The target, from tRNA-guanine(15) transglycosylase: MKIKSRHHLRGSESKRIQSAIEPFLEDPSLLRGLALEVAETDQDFDLILLKGRPVFMMVGDLPFFTVRGALEFAPARNRVVVDSGAVSFIINGADVMAPGIVEADPRIAPGEPVVIVEERHKKPLAIGIALLPGPEMRGSGKAVRSVHHVGDDLWKMGD

The starting design, a 65-residue minibinder: NRFRALLEYFRRFFRDDPELYEELLEFLEENGIDVSGYEDEEPSDEEFERLFDLGMEFYDRYNNR

The two are predicted to dock like this:
């Protein structure tokens, strides 16, 4: 995965991106004054860069965090907490199965982006798309489709 | 390689304390991880998982001391 072009987001585009991200943060002031760039990749999707690091990605049509972005900004909303037994599968790119979930934000609706975190320290491992509503995530079956995880090609672009 | 990516991930946990990052590297060596051995090679999936588990164990011990 390589960046083919990039440019600074203009004021209104930057504000639109920040407004989409702000609801997930306990402290939205973390986004104040950021110089964001949009980068076109060779994979036909765009990334949002902060100081050259991909901190946001498009999940469907919505801006959302990458794992690097989640480490930087510590989102408080749309978290899915997995137990220690699920961690190895998730860091290898597996989807999140309901039995591996300890807790999920009840506000999550199907189709929404989520941050997958580990249970002990709530550190982000992966980004996914909810397949079940938050209240149903501890049931059975596949709960979250994985789209990006620590150690994948997107993560490596931040080296 | 993803070994370096994982070390960077853990460095972000310890970003205000470079001594603690050095202690992590010592912990990995003590547990049989040749930190320099992955400069030219990708770890296997099992090695990657073990590195993650050890890093999280170290972080947990640090936070619980």
């Amino acid at each position: 995965m390589k960046i083919k072009s990039r440019h600074h987001l203009r004021g209104s585009e930057s504000k639109r991106i920040q407004s989409a991200i702000e609801p997930f943060l306990e402290d939205p002031s973390l986004l104040r004054g950021l110089a964001l760039e949009v980068a076109e990749t060779d994979q036909d999707f765009d990334l949002i860069l902060l100081k050259g690091r991909p901190v946001f990605m498009m999940v469907g049509d919505l801006p959302f965090f990458t794992v690097r972005g989640a480490l930087e900004f510590a989102p408080a909303r749309n978290r899915v907490v997995v137990d220690s037994g699920a961690v190895s599968f998730i860091i290898n790119g597996a989807d999140v199965m309901a039995p591996g979930i300890v807790e999920a934000d009840p506000r999550i609706a199907p189709g929404e982006p989520v941050v997958i975190v580990e249970e002990r320290h709530k550190k982000p491992l992966a980004i996914g798309i909810a397949l079940l509503p938050g209240p149903e995530m501890r049931g059975s079956g596949k709960a979250v489709r994985s789209v990006h995880h620590v150690g994948d090609d997107l993560w490596k672009m931040g080296d | 390689n993803r070994f370096r990516a994982l070390l960077e991930y853990f460095r972000r946990f310890f970003r205000d304390d470079p001594e603690l990052y050095e202690e992590l590297l010592e912990f990995l060596e003590e547990n049989g991880i040749d930190v320099s051995g992955y400069e030219d090679e990708e770890p296997s999936d099992e090695e990657f998982e073990r590195l993650f588990d050890l890093g999280m164990e170290f972080y947990d011990r640090y936070n619980n001391r």

The site combined hydrophobic residues, including Leu71, Val87, Ile91, Val150 and Trp155, with a polar loop bearing Arg120, His121 and Lys123. The binder met it with helix 1, through residues such as Tyr9, Arg12 and Phe13, and with helix 3, from Phe48 to Asp60. All structures and binding outcomes here were computed, and none was measured.

Once Asp60Glu was made, binding was expected to stay level with the starting design, the running best at that point. The longer side chain on helix 3 kept the salt bridge to target Arg120 and added packing against His121, to no evident benefit. The edit was not kept.

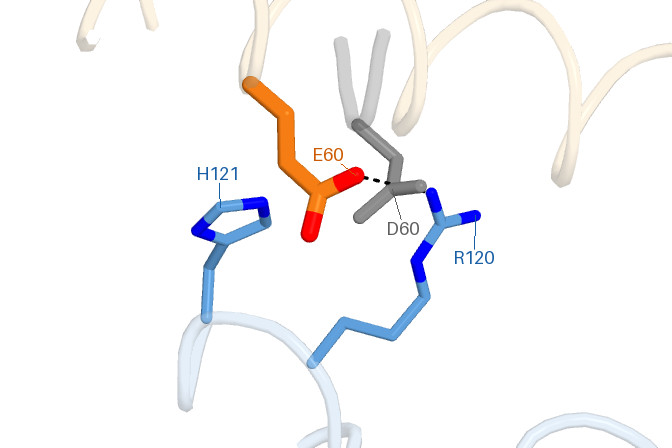
Asp60Glu, with the old side chain in gray, the new one in orange, and target Arg120 and His121 in blue. Throughout, dashed lines are the polar contacts of just the one model drawn; the discussion ignores those that don't recur across predictions.

For Glu8Gly/Asp60Asn, predicted affinity went far down. Binder Glu8 and Asp60 had formed salt bridges with target Arg68 and Arg120, respectively, and the variant could not be placed reliably on the target. Both charges were gone, and glycine tends to destabilize helices, so either edit could have been responsible. Both were dropped.

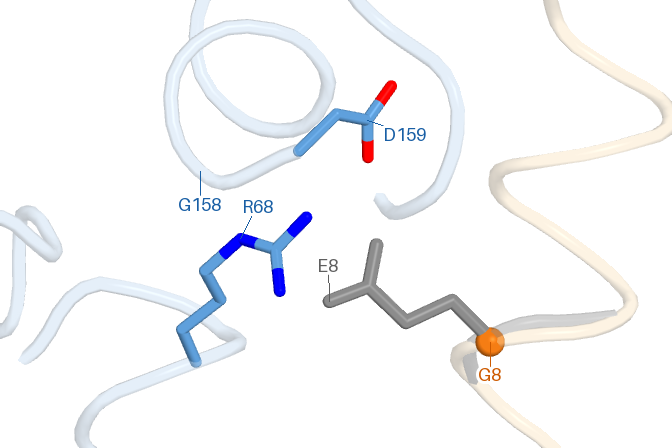
Glu8Gly laid onto the earlier design's pose, with target Arg68, Gly158 and Asp159.

Tyr9Trp/Glu57Asp yielded a tighter predicted binder and became the running best. On helix 1, Trp9 kept the hydrogen bond to the backbone of target Pro124 and the packing against Val150 and Trp155, while leaving Leu71 for Glu118, Lys123 and Leu125. On helix 3, Asp57 made a new salt bridge to target Arg120. The broader ring or the new charge pair may have helped, and the gain came even though binder Glu8 lost its bridge to target Arg68.

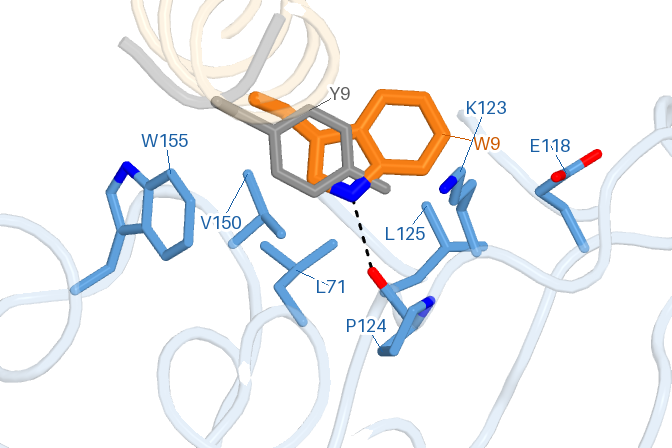
Tyr9Trp among target Leu71, Glu118, Lys123, Pro124, Leu125, Val150 and Trp155.

With Asp60Gln, binding was expected to fall far below the running best. Asp60 had held target Arg120 by a salt bridge and His121 by a hydrogen bond, whereas the variant found no dependable binding position. Since the similarly sized glutamate had been tolerated, the missing charge was the likely cause. Asp60 stayed.

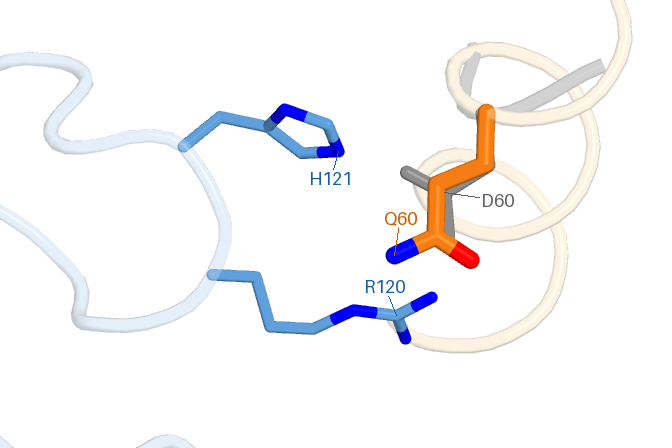
Asp60Gln laid onto the earlier design's pose, with target Arg120 and His121.

For Arg12Leu, predicted affinity went up, and the edit was carried forward. Arg12 on helix 1 had rested against target Leu71 but brought a positive charge close to Arg68. Leucine kept the Leu71 contact and reached target Trp155, so it probably both relieved repulsion and suited this hydrophobic patch.

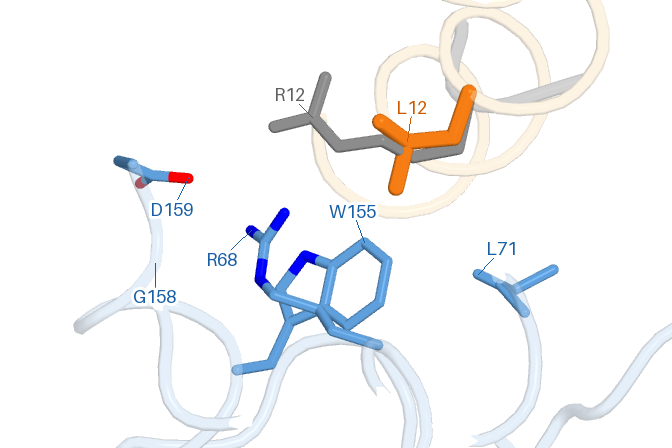
Arg12Leu near target Arg68, Leu71, Trp155 and Asp159.

Phe13Arg/Phe48Ser/Phe52Leu gave a far looser binder in the prediction and was discarded. Position 13 lost target Leu71 and Lys123, position 48 lost Val87, Ser88 and Ile91, and position 52 kept Val87 but lost Glu118. Removing three aromatic rings probably stripped away too much packing, although the cost of each could not be separated.

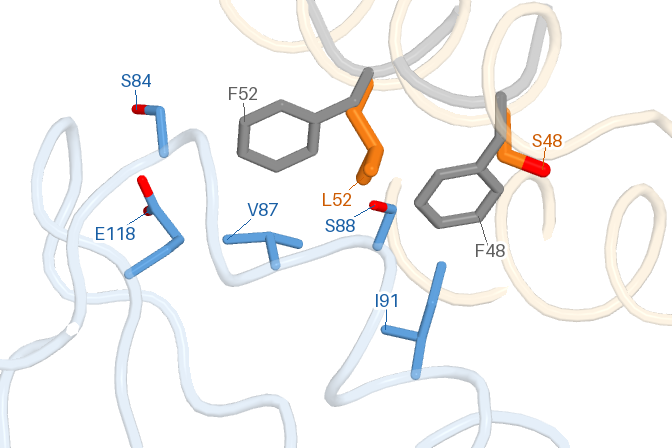
Phe52Leu and Phe48Ser facing target Val87, Ser88, Ile91 and Glu118.

Once Phe13Leu/Asp60Glu was introduced, binding was expected to match the running best. Leu13 still lay against target Lys123, though no longer against Leu71, and Glu60 preserved the bonds to Arg120 and His121. Keeping one position hydrophobic and the other acidic appeared sufficient, but neither edit was adopted.

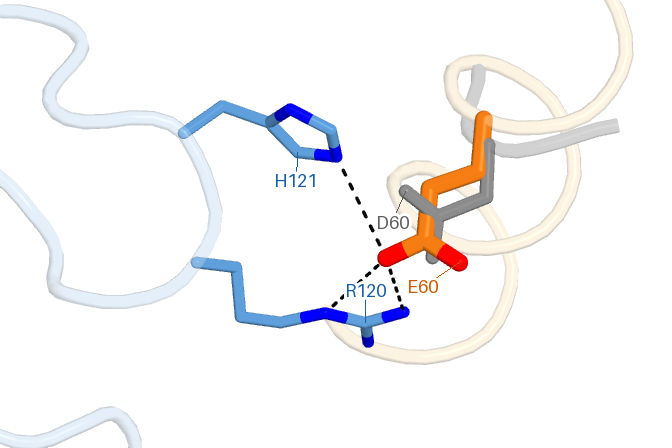
Asp60Glu beside target Arg120 and His121.

For Phe48Met/Phe52Trp, predicted affinity went down, so both phenylalanines stayed. Met48 only grazed target Ile91, where the ring had covered Val87, Ser88 and Ile91. Trp52 added a contact with target Leu125, but binder Arg2 lost target Ile91 and binder Tyr59 lost target Lys123. Thinner packing at 48 or extra bulk at 52 could explain the decline.

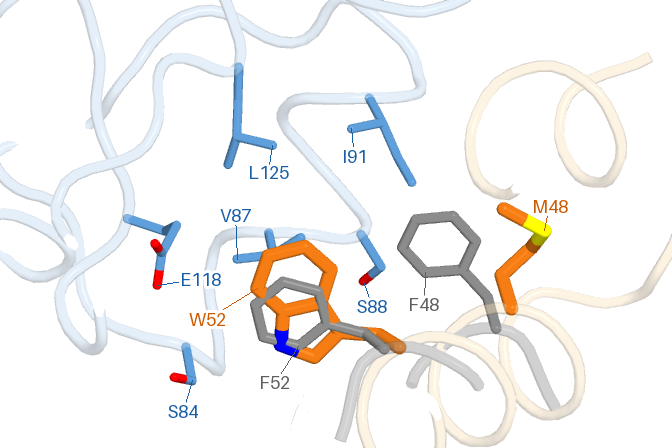
Phe52Trp and Phe48Met with target Val87, Ser88, Ile91, Glu118 and Leu125.

Leu12Phe/Met56His produced a binder predicted to be about equivalent to the running best. Phe12 kept target Leu71 and exchanged Trp155 for Glu72. His56 on helix 3 retained methionine's packing against target Glu118, Arg120 and His121, and added a hydrogen bond to His121. Gains and losses may have cancelled, and the pair was set aside.

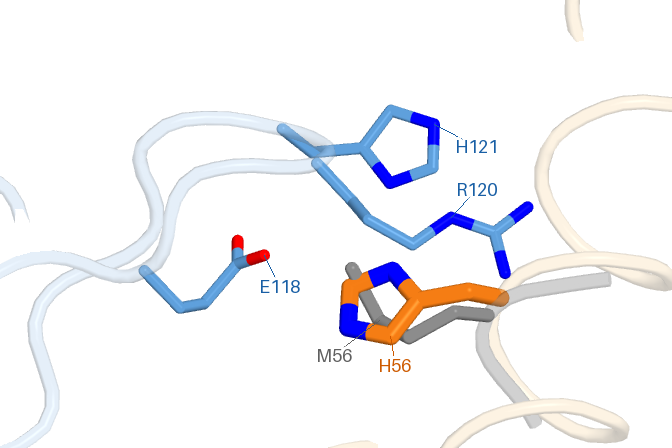
Met56His against target Glu118, Arg120 and His121.

With Phe52Val/Asp60Tyr, binding was expected to decrease, and neither edit was kept. The small Val52 touched target Val87 but no longer reached Glu118. Tyr60 leaned on target His121 without aspartate's salt bridge or hydrogen bond. Either loss could have mattered, though this design suffered less than the earlier ones lacking an acid at 60.

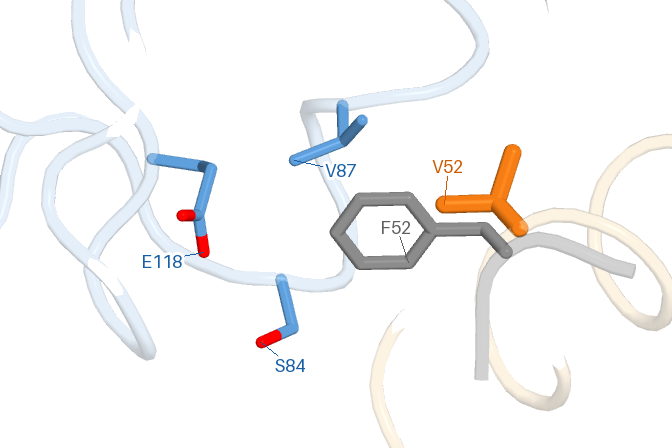
Phe52Val with target Ser84, Val87 and Glu118.

For Leu6Tyr, predicted affinity dropped steeply, and the edit was rejected. Leu6 on helix 1 had only brushed target Ile91, and tyrosine made no lasting contact, so the contacts did not explain a loss this large. One possibility was that the bulky ring disturbed the packing of the binder's own helices.

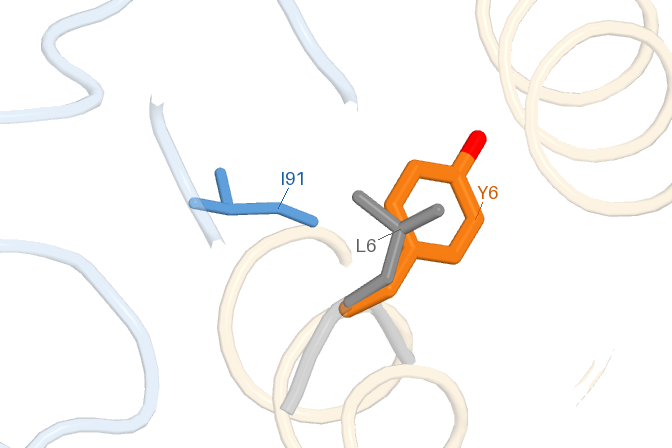
Leu6Tyr near target Ile91.

Phe13Trp/Tyr59Glu yielded a binder modelled as roughly equal to the running best. Trp13 kept target Lys123 and lost Leu71, much as leucine had. Glu59 on helix 3 retained the packing against target His121 and Lys123 and formed a salt bridge with the lysine. Despite that complementary charge, the pair brought no net gain and was not retained.

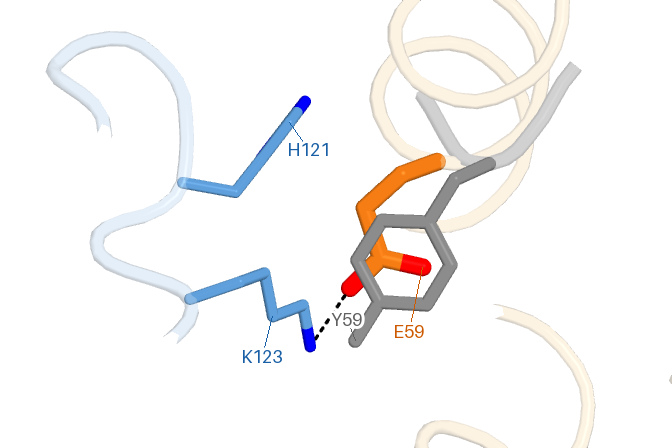
Tyr59Glu beside target His121 and Lys123.

Once Leu6Ile/Asp45Asn/Glu49Asp was applied, binding was expected to increase, making this the running best. Ile6 had no persistent target contact, Asn45 on helix 3 came into glancing contact with target Ser88 and Phe89, and Asp49 kept glutamate's hydrogen bond to Ser88. Binder Arg2 gained a hydrogen bond to that serine's backbone, while binder Leu12 lost target Leu71. The fit around Ser88 may have improved, but no single edit could be credited.

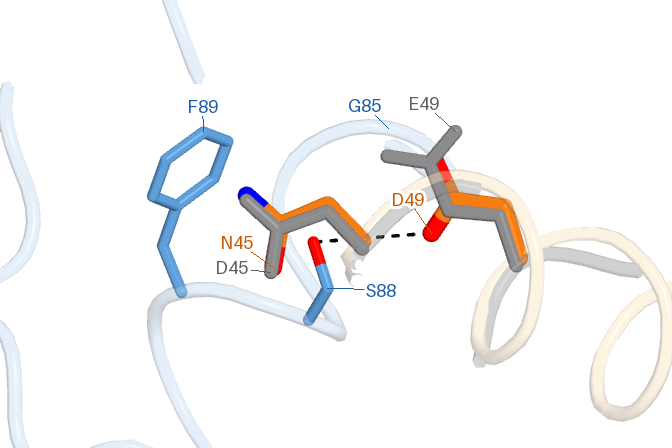
Glu49Asp and Asp45Asn with target Gly85, Ser88 and Phe89.

For Leu20Ala/Asn63Leu, predicted affinity rose, and both edits were carried forward. Position 20 on helix 2 had no stable contact with the target before or after, and position 63 on helix 3 merely skimmed target His121 in both forms. The contacts left the gain unexplained, although leucine favors a helix more than asparagine does and might have steadied helix 3.

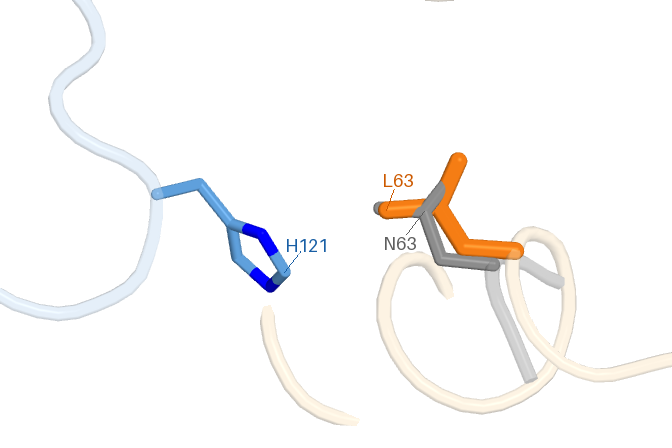
Asn63Leu near target His121.

Arg11Lys/Asp60Glu gave a binder predicted to be on a par with the running best, which stayed unchanged. Neither residue at position 11 on helix 1 engaged the target consistently. Glu60 kept the salt bridge to target Arg120 and traded the His121 hydrogen bond for packing, suggesting that the charge mattered more than that bond.

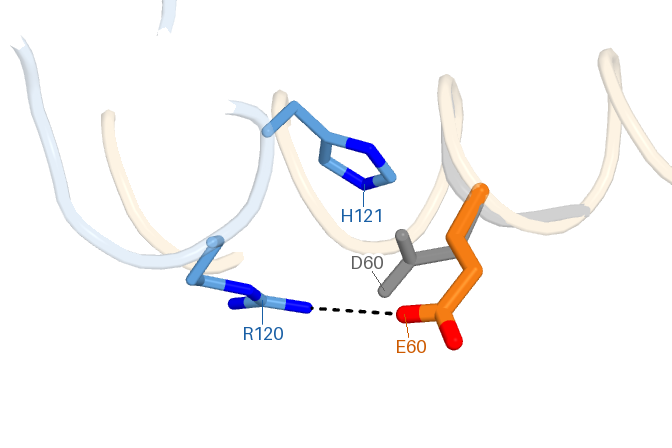
Asp60Glu with target Arg120 and His121.

With Asp17Ser/Asp60Glu, binding was expected to remain level, and the edits were left out. Position 17, in a binder loop, made no regular target contact with either side chain. Glu60 maintained the bonds to target Arg120 and His121, so the interface chemistry hardly changed.

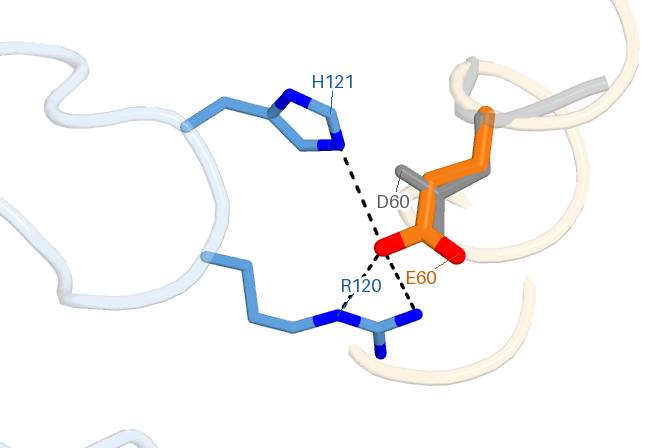
Asp60Glu facing target Arg120 and His121.

For Phe13Leu/Asp53Glu/Asp60Glu, predicted affinity was essentially flat, and the running best stood. Leu13 lay against target Lys123 as phenylalanine had, and position 53 on helix 3 remained at the fringe of target Arg120. Glu60 lost the hydrogen bond to target His121 but held the Arg120 salt bridge, again pointing to charge as the useful feature.

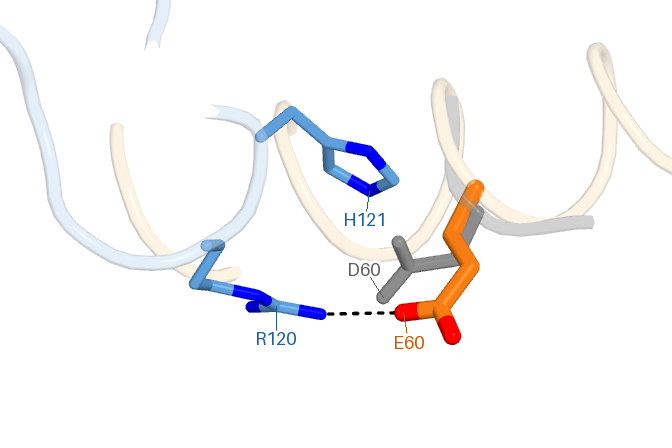
Asp60Glu alongside target Arg120 and His121.

The best design overall carried Leu6Ile/Tyr9Trp/Arg12Leu/Leu20Ala/Asp45Asn/Glu49Asp/Glu57Asp/Asn63Leu. It was predicted to bind far better than the start, with a confidently modelled interface.

Its sequence: NRFRAILEWFRLFFRDDPEAYEELLEFLEENGIDVSGYEDEEPSNEEFDRLFDLGMDFYDRYLNR

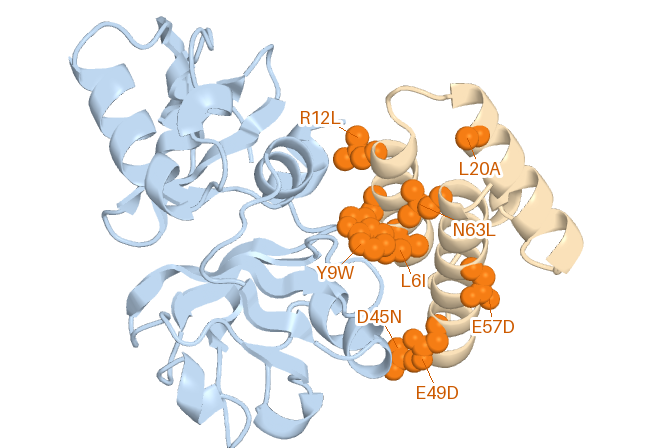
The final complex, with the target in pale blue, the binder in pale orange and side chains that differ from the start as orange spheres.

On helix 1, the predictions favored hydrophobic side chains facing target Val150 and Trp155. Tryptophan at 9 spanned that surface and bonded to the backbone of target Pro124, though it arrived together with Asp57. At 12, near target Arg68, leucine was preferred to arginine. Position 13 accepted phenylalanine, leucine or tryptophan against target Lys123.

On helix 3, they favored phenylalanines at 48 and 52 over the patch around target Val87, residues at 56 and 59 able to pack against His121, and acids facing Arg120. The evidence for an acid was clearest at 60, where aspartate and glutamate served about equally. The changes to avoid were a neutral residue at 60, tyrosine at 6 and, judging only from combined edits, replacement of the phenylalanines at 48 and 52.